The site on this target, a bacterial integron cassette protein, posed a mixed chemical problem. Aromatic rings that favor burial lay among lysines and acidic residues that need water or a polar partner, and much of the surface was loop. A binder had to cover the rings without stranding the charges.

Target sequence: MKSKKNGKNTLKVEVQNISRHGFWLFVKDKEYFLTFKQFPWFKEAKVSEIQNVQLNHEHHINWPSLDIDLELEALEKPEKYPMFYK

Starting antibody Fv: VH: EVKLVESGGDLVKPGGSLKLSCAASGFTFSDYIMSWVRQTPDKRLEWVATINPDGDETYYPDSVKGRFTISRDNAKNTLYLQMSSLKSEDTAMYYCARNDESLPLAMEYWGQGTTVTVSS VL: DIELTQSPSSLTVTAGEKVTMSCKSSQSVKDSLYGQNALTWYQQKPGQPPKLLIYWASIRDSGVPDRFTGSGSGRDFTLTISSVQAEDLAVYYCQNSDVVPPTFGAGTKLELK

Predicted structure:
């Protein structure tokens, strides 16, 4: 995982701080905590696979090593269902 | 440990009413979507009702809409199903279920069920 | 409404055999937001309520032995038991977990001989 705060090389999407409960995902200027409980297809993945993430078209998040596709909208709809709570 | 215990199943005549209860323990009840699912005598499973965590949105199939009302009391950790205008085809084992956090239309935990029989 | 067709309706096998059963959906159950197939499998042993076995087509619930494997995509899904054990005697149901109403297949009954 590479991140530069002052940057010419600032990544548009980046995984931070993988723990046994989940990981932090930085997307443009927002941070999201993805729990393995709410996103179970990451639970058995290797660190390198989770860190290998890309953002397409400003709204499509892809993990090519895992063949996982998420729309950014899926991370921003917690209000009606508690899918993103711990 | 997640525990769901249904009660209130009984023998009722067609046109009658019945209220089922489900006592929940082992989790923060108010955080979860809850459902009722029934199993008819031919062992077919049929979704009956779903309620959101706050209790202000409810969902039903056409087969029970207008006759059944799902509700919850988050202070008592209890889910309810008020049934009215009961028909013979409502005869089933009724299960209380907690919906899955990642896949909300899936049922992660099920109770033991309570039997409703609608017969003359 | 999505119809699910399970086949076969029943199987009789010897302990240790590999078992495969099918669930076919009338429409794709691939969720556009998550890019994953919203298909669920339940196991119901005699005298017990259904129990979550597999969700998102391939994810085992906690405590489910790894001999159970869910696979498939779109409309065609398979549950496989690599080496059947005596405790696997049950009816297995698939469920559309993609859209309301969540609908169930009629089940596949597994018996041991």
């Amino acid at each position: 995982m590479k991140s530069k705060k002052n940057g010419k090389n600032t990544l548009k999407v980046e995984v931070q701080n993988i723990s046994r409960h989940g990981f932090w995902l930085f997307v443009k200027d927002k941070e999201y905590f993805l729990t393995f409980k709410q996103f179970p297809w990451f639970k058995e993945a290797k660190v390198s696979e989770i860190q290998n993430v890309q953002l397409n078209h400003e709204h499509h998040i892809n993990w090519p090593s895992l063949d996982i596709d998420l729309e950014l909208e899926a991370l921003e709809k917690p209000e009606k269902y508690p899918m993103f709570y711990k | 440990e997640v525990k769901l215990v249904e009660s209130g199943g009984d023998l009722v005549k067609p046109g009658g009413s019945l209220k089922l209860s489900c006592a929940a323990s082992g989790f923060t009840f108010s955080d979860y979507i809850m459902s009722w699912v029934r199993q008819t005598p031919d062992k077919r499973l049929e979704w009956v009702a779903t309620i959101n965590p706050d209790g202000d949105e409810t969902y039903y199939p056409d087969s029970v809409k207008g006759r059944f009302t799902i509700s919850r009391d988050n202070a008592k950790n209890t889910l309810y199903l008020q049934m009215s205008s009961l028909k013979s085809e409502d005869t089933a084992m009724y299960y209380c279920a907690r919906n899955d956090e990642s896949l909300p239309l899936a049922m992660e935990y099920w109770g033991q069920g309570t039997t409703v029989t609608v017969s003359s | 409404d999505i119809e699910l067709t399970q086949s076969p309706s029943s199987l009789t096998v010897t302990a240790g055999e590999k078992v495969t059963m099918s669930c076919k959906s009338s429409q794709s159950v691939k969720d556009s937001l998550y890019g994953q197939n919203a298909l669920t499998w339940y196991q119901q042993k005699p005298g017990q309520p259904p129990k979550l076995l597999i969700y998102w087509a391939s994810i085992r619930d906690s405590g489910v032995p790894d001999r159970f494997t869910g696979s498939g995509s779109g409309r065609d899904f398979t549950l496989t038991i690599s080496s059947v054990q005596a405790e696997d005697l049950a009816v297995y149901y698939c469920q559309n977990s993609d859209v309301v109403p969540p609908t169930f297949g009629a089940g596949t009954k597994l018996e041991l001989k």

Every structure here was modelled, and each effect on binding was a computational judgement of the predicted interface, not a measurement. Binder residues are marked HC (heavy chain) or LC (light chain) and numbered sequentially along each chain; unmarked residues belong to the target. Each trial was built on and compared with the reference, the best design up to that point.

## Trial 1: HC S102T and LC Q36Y

HC S102, in CDR-H3, lay against Q38 and P40, while LC Q36, in CDR-L1, rested on W41. Changing them to threonine and tyrosine was expected to hurt binding badly, and the pair was dropped. No reliable pose emerged. Both substitutions added bulk, so crowding was plausible at either position.

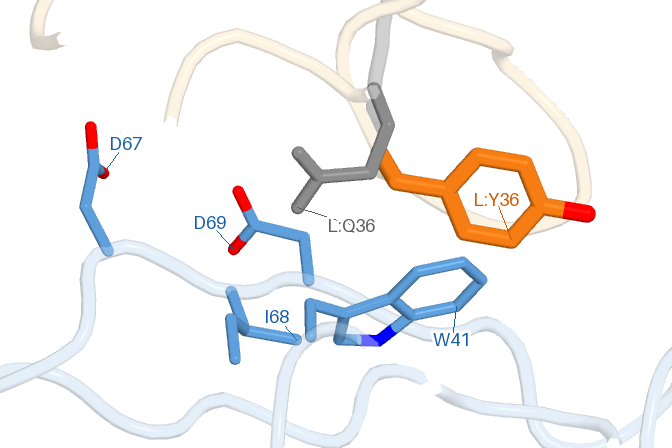
LC Q36Y near target W41, D67, I68 and D69, with the old side chain gray, the new one orange and target residues blue. The close-ups each come from a single predicted structure, whose polar contacts are dashed; a bond that most other predictions lack is treated as absent in the text.

## Trial 2: LC G35K and LC Q36D

Lysine replaced LC G35, which grazed D69, and aspartate replaced LC Q36 beside W41. This variant was expected to be a much weaker binder and was discarded. The model could not place it with confidence. Losing glycine may have strained the loop, or the aspartate may have been unwelcome near acidic D69.

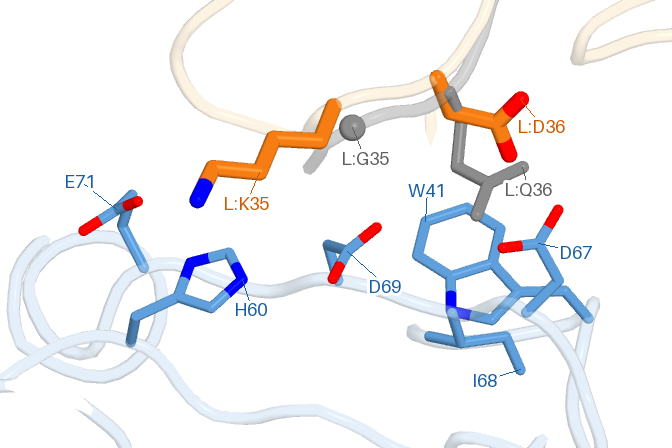
LC G35K and LC Q36D, laid onto the earlier pose, near target W41, D67, D69 and E71.

## Trial 3: LC L33Y

LC L33, in CDR-L1, touched E73 and A74 and shared a backbone hydrogen bond with E71. Tyrosine was expected to make little difference, so the reference stood. In a shifted pose, the ring met A74 and Y81 but lacked the E71 bond, perhaps an even trade.

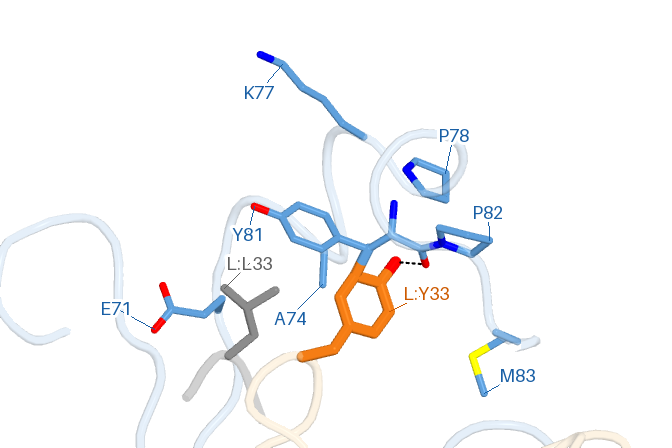
LC L33Y with target E71, A74 and Y81.

## Trial 4: HC P53F

HC P53, in CDR-H2, had no consistent contact with the target. Phenylalanine there was expected neither to help nor to hurt, and was not kept. The ring reached F84, Y85 and K86; why that brought no gain was unclear.

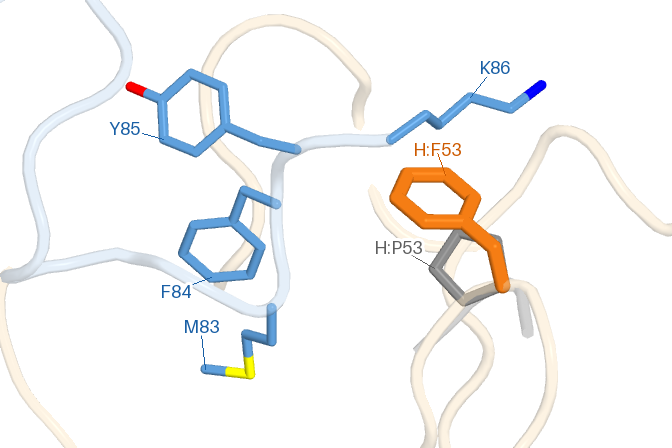
HC P53F near target F84, Y85 and K86, with the old binder laid onto the new pose.

## Trial 5: LC Y34L and LC D98L

LC Y34, in CDR-L1, spread across F39, W41, L70 and A74, whereas LC D98, in CDR-L3, had no regular partner. Leucine at both positions was expected to help, and the variant became the reference. The pose moved, leaving LC L34 on W41 alone and LC L98 still out of contact. A smaller side chain may have let the binder settle differently, or removing the charge may have acted indirectly.

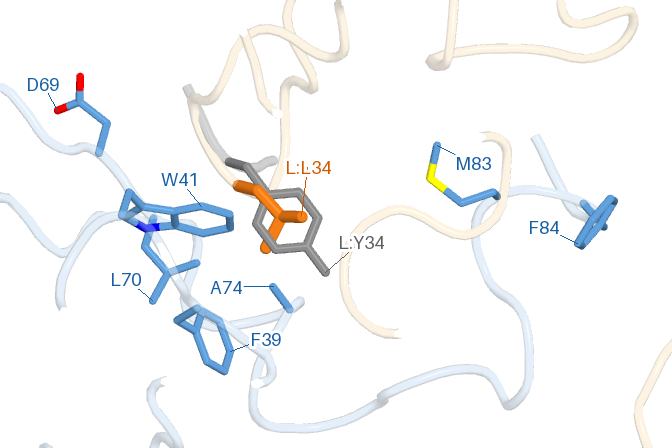
LC Y34L with target F39, W41, L70 and A74.

## Trial 6: LC L33K and LC Q36K

Lysines replaced LC L33, which bonded to the E71 backbone and touched E71 and E73, and LC Q36, which sat on W41. The expected result was a far weaker binder, and neither was retained. No dependable pose was found. Nearby acidic residues evidently did not guarantee that positive charges would fit. All three variants that changed LC Q36 had now fared similarly, though each carried a second substitution.

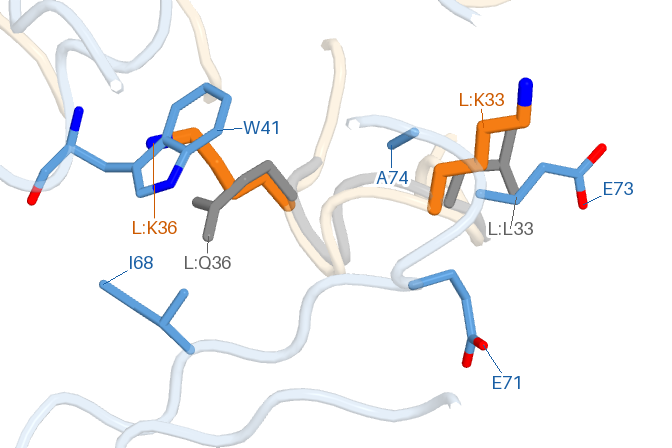
LC L33K and LC Q36K, laid onto the earlier pose, near target W41, E71 and E73.

## Trial 7: HC Y59N

Asparagine replaced HC Y59, a CDR-H2 residue with no steady hold on the target. This was expected to give a stronger binder and was carried forward. HC N59 hydrogen-bonded to the M83 backbone, HC I33 reached M83, and HC N52 and HC E57 met F84. The compact amide probably let the target's C-terminal loop approach while offering its backbone a polar partner.

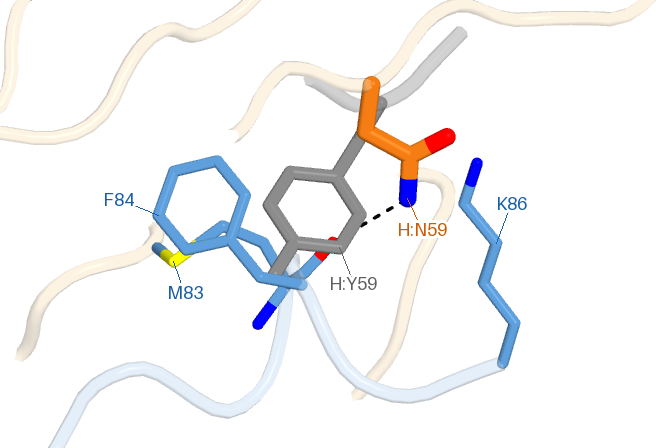
HC Y59N with target M83, F84 and K86.

## Trial 8: HC P104R and HC L105P

HC P104 and HC L105, in CDR-H3, both leaned on M83. Changing them to arginine and proline was expected to help, and both entered the reference. HC R104 lay along Y81 and P82, HC P105 had no stable contact, and HC L103 gained Q38, F39 and Y81. HC I33 lost Y81, and HC N59 lost its M83 bond. Moving the proline may have reshaped the loop to present HC L103, while arginine's long, flat-ended side chain could suit an aromatic neighbor.

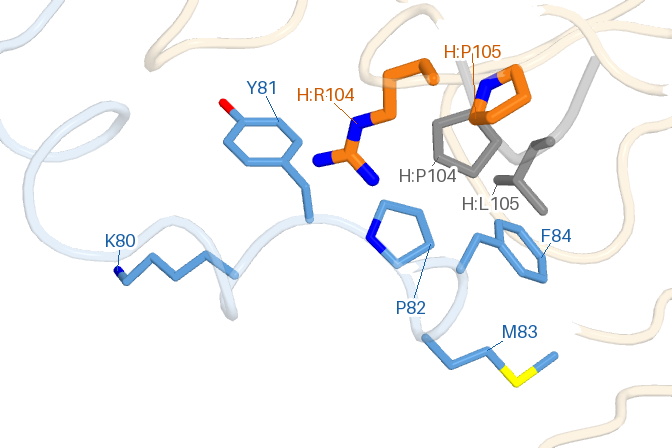
HC P104R and HC L105P with target Y81, P82 and M83.

## Trial 9: HC E101D

HC E101, in CDR-H3, lay against K37 and formed a salt bridge with it. Shortening it to aspartate was expected to hurt severely, so glutamate stayed. The bridge survived and HC N59 regained its M83 bond, but the pose shifted and the packing on K37 disappeared. HC S102 lost P40, and HC L103 and HC R104 lost Y81. Keeping the bridge with a shorter side chain may have pulled the loop out of position.

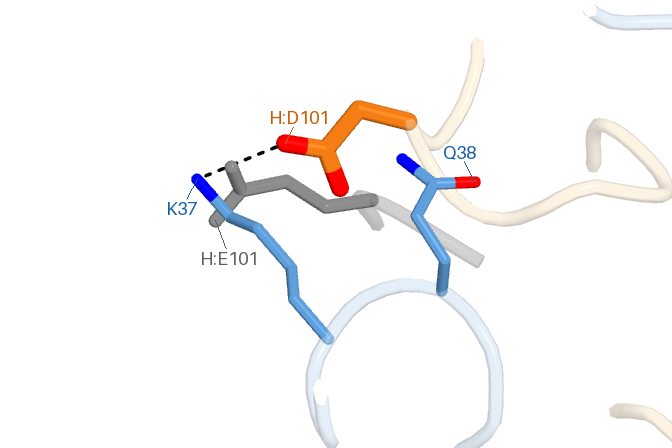
HC E101D with target K37 and Q38.

## Trial 10: LC S32A

LC S32, in CDR-L1, only brushed E71. With alanine, binding was expected to stay about the same, and the reference was unchanged. Alanine brushed E71 too, suggesting that the hydroxyl mattered little. HC L103 gained a backbone hydrogen bond with Q38 and LC L33 reached K80, without evident benefit.

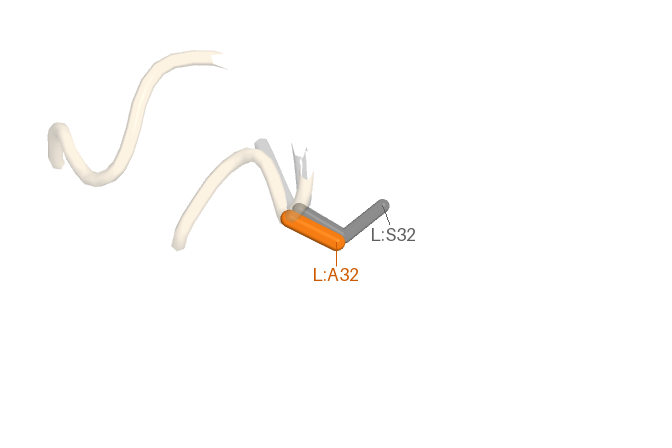
LC S32A, with no target residue close enough to be drawn.

## Trial 11: HC L103I and LC L34Y

Isoleucine replaced HC L103, which covered Q38, F39 and Y81, and tyrosine returned in place of LC L34, which touched W41 and Y81. A much weaker binder was expected, and the pair was rejected. LC Y34 recovered its original contacts and HC N59 its M83 bond, but HC I103 disengaged and HC E101 lost its packing on K37. Isoleucine's branch near the backbone may have fitted poorly, or the tyrosine may have competed for space at F39.

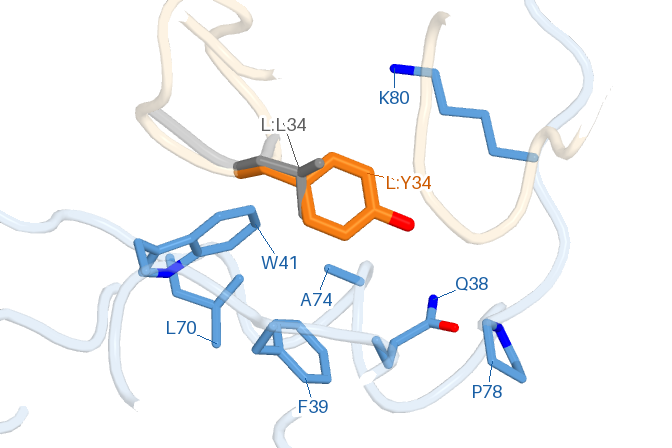
LC L34Y with target F39, W41, L70 and A74.

## Trial 12: HC I33V and HC T58A

HC I33, in CDR-H1, now rested on F84, while HC T58, in CDR-H2, had no lasting contact. Trimming them to valine and alanine was expected to strengthen binding, making this the new reference. HC V33 skimmed M83 and F84, HC A58 skimmed F84, and HC L103 gained the backbone bond with Q38. Extra room for the target's loop was a possible reason, since that bond had also appeared in trial 10 without a gain.

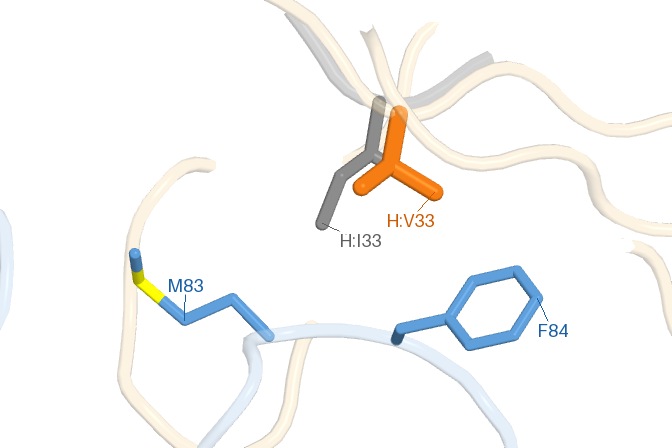
HC I33V with target M83 and F84.

## Trial 13: HC S102A and HC A106L

In CDR-H3, alanine replaced HC S102, which sat against Q38 and P40, and leucine replaced HC A106, which lightly touched Y85. Together they were expected to hurt greatly and were set aside. Neither new residue held the target. The pose changed, bringing HC V33 and HC P53 onto Y81 while HC L103 lost Q38 and F39. Either the missing hydroxyl or the added bulk could have upset CDR-H3.

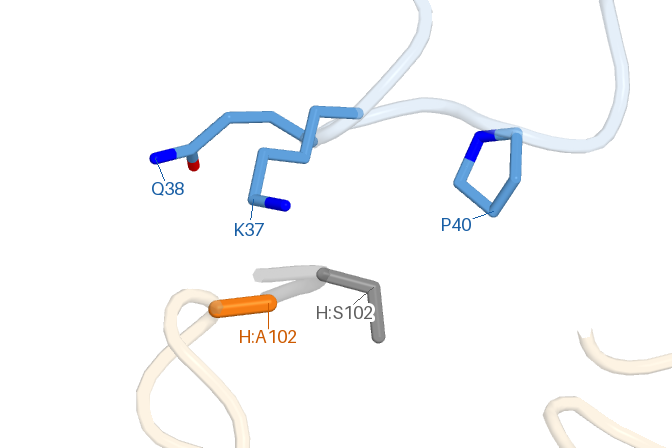
HC S102A with target K37, Q38 and P40.

## Trial 14: HC N59G and HC L103R

HC N59 by now hydrogen-bonded to the Y85 backbone, and HC L103 bonded to Q38 while covering Q38, F39 and Y81. With glycine and arginine in their places, the design was expected to bind far more weakly and went no further. HC G59 merely grazed F84. In an altered pose, HC R103 touched F39 and P78 and bonded to the A74 backbone, while Y81 left HC R104 and LC D31 for HC V33, HC N52 and HC P53. The new contacts apparently could not replace the two original anchors.

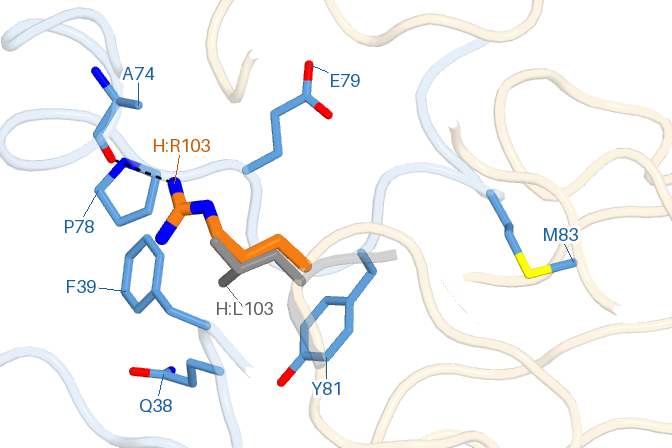
HC L103R with target Q38, F39, A74, P78 and Y81.

## Trial 15: HC V33I and HC S102Y

HC V33, in light contact with M83 and F84, reverted to isoleucine, and HC S102, on Q38 and P40, became tyrosine. The pair was expected to hurt substantially and was not adopted. As the binder shifted, HC I33 met Y85 and HC Y102 kept only Q38; the packing on K37 and the Q38 backbone bond were lost. Isoleucine had been tolerated earlier, making tyrosine the likelier cause. Serine's combination of small size and a hydroxyl may have mattered, although no trial changed it alone.

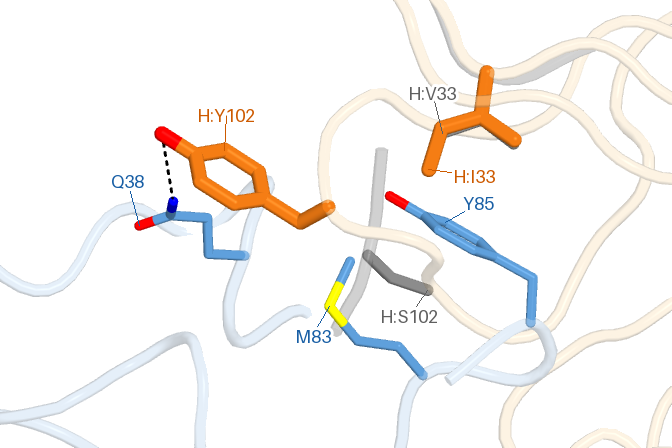
HC S102Y and HC V33I near target Q38, M83 and Y85, with the old binder laid onto the new pose.

## Trial 16: HC I51D and LC L33V

Aspartate replaced HC I51, a CDR-H2 residue at the edge of F84, and valine replaced LC L33, which touched E71, E73, A74 and Y81. This was expected to be a far weaker binder, so the reference held. HC D51 made no steady contact. LC V33 kept the E71 backbone bond but packed only on A74 and Y81, and HC L103 lost its Q38 bond. Valine's shorter reach may have contributed, as may a charge at HC position 51, which usually faces into the antibody.

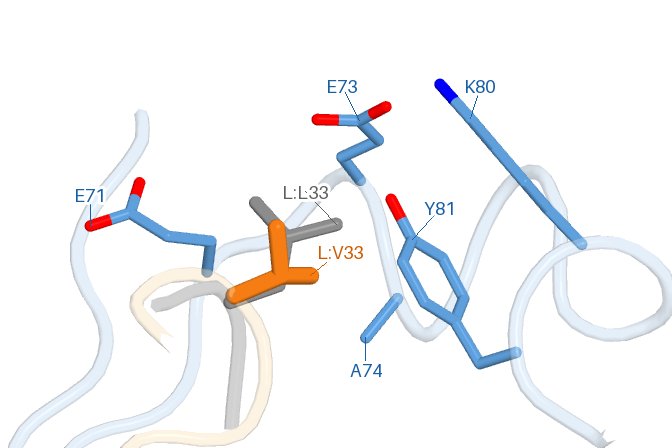
LC L33V with target E71, E73, A74 and Y81.

## Trial 17: HC E101L and LC V100D

HC E101, the salt-bridge partner of K37, became leucine, and LC V100, lying on Y85 and K86 from CDR-L3, became aspartate. The substitutions were expected to hurt and were not kept. HC L101 still packed on K37 but could form no bridge, LC D100 lost contact, and HC T50 left F84, although LC L33 reached K80. Losing either the charge pair or the nonpolar cover could explain the decline. It was milder than in trial 9, hinting that reach at HC position 101 mattered as well as charge.

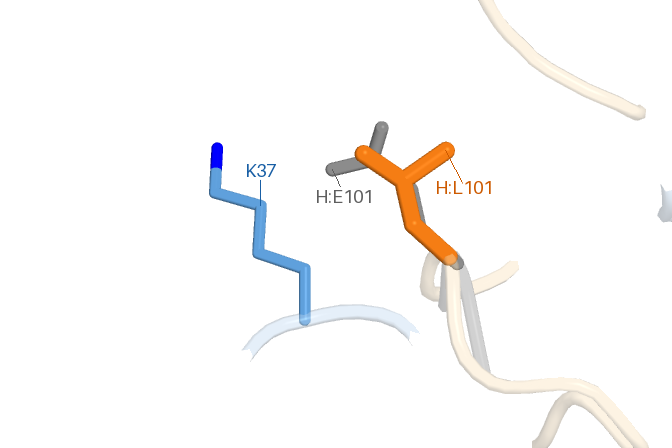
HC E101L beside target K37.

## What the predictions favored

The best design came from trial 12 and was expected to be a much stronger binder than the start, with a confidently modelled interface. It carried HC I33V, HC T58A, HC Y59N, HC P104R and HC L105P, together with LC Y34L and LC D98L.

Final design: VH: EVKLVESGGDLVKPGGSLKLSCAASGFTFSDYVMSWVRQTPDKRLEWVATINPDGDEANYPDSVKGRFTISRDNAKNTLYLQMSSLKSEDTAMYYCARNDESLRPAMEYWGQGTTVTVSS VL: DIELTQSPSSLTVTAGEKVTMSCKSSQSVKDSLLGQNALTWYQQKPGQPPKLLIYWASIRDSGVPDRFTGSGSGRDFTLTISSVQAEDLAVYYCQNSLVVPPTFGAGTKLELK

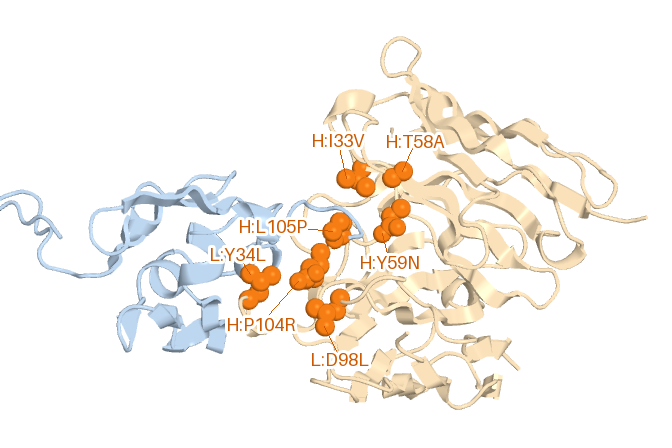
The whole final complex, with the target pale blue, the binder pale orange and side chains that differ from the start as orange spheres.

Around K37 to F39, the predictions favored a closely fitted CDR-H3: glutamate at HC 101 to reach K37, serine at HC 102 against Q38 and P40, and leucine at HC 103 to span Q38, F39 and Y81. Arginine at HC 104 and proline at HC 105, introduced together, continued that surface onto Y81, M83 and Y85.

On the light chain, they favored largely nonpolar cover for P40 and W41, shared among LC L34, LC Y55, LC W56 and LC I59, with neutral LC Q36 alongside. LC L33 bonded to the E71 backbone, although tyrosine had been tolerated there early on. For the loop from M83 to K86, they favored room and a backbone partner, with compact HC V33 and HC A58 nearby, asparagine at HC 59, and nonpolar LC V100 on Y85 and K86.

The clearest thing to avoid was shortening HC E101, even with its charge preserved. Variants that altered HC S102, HC L103 or LC Q36, or added charges to CDR-L1, were also consistently disfavored, though always as paired substitutions. Extra aromatic contact alone brought no predicted gain.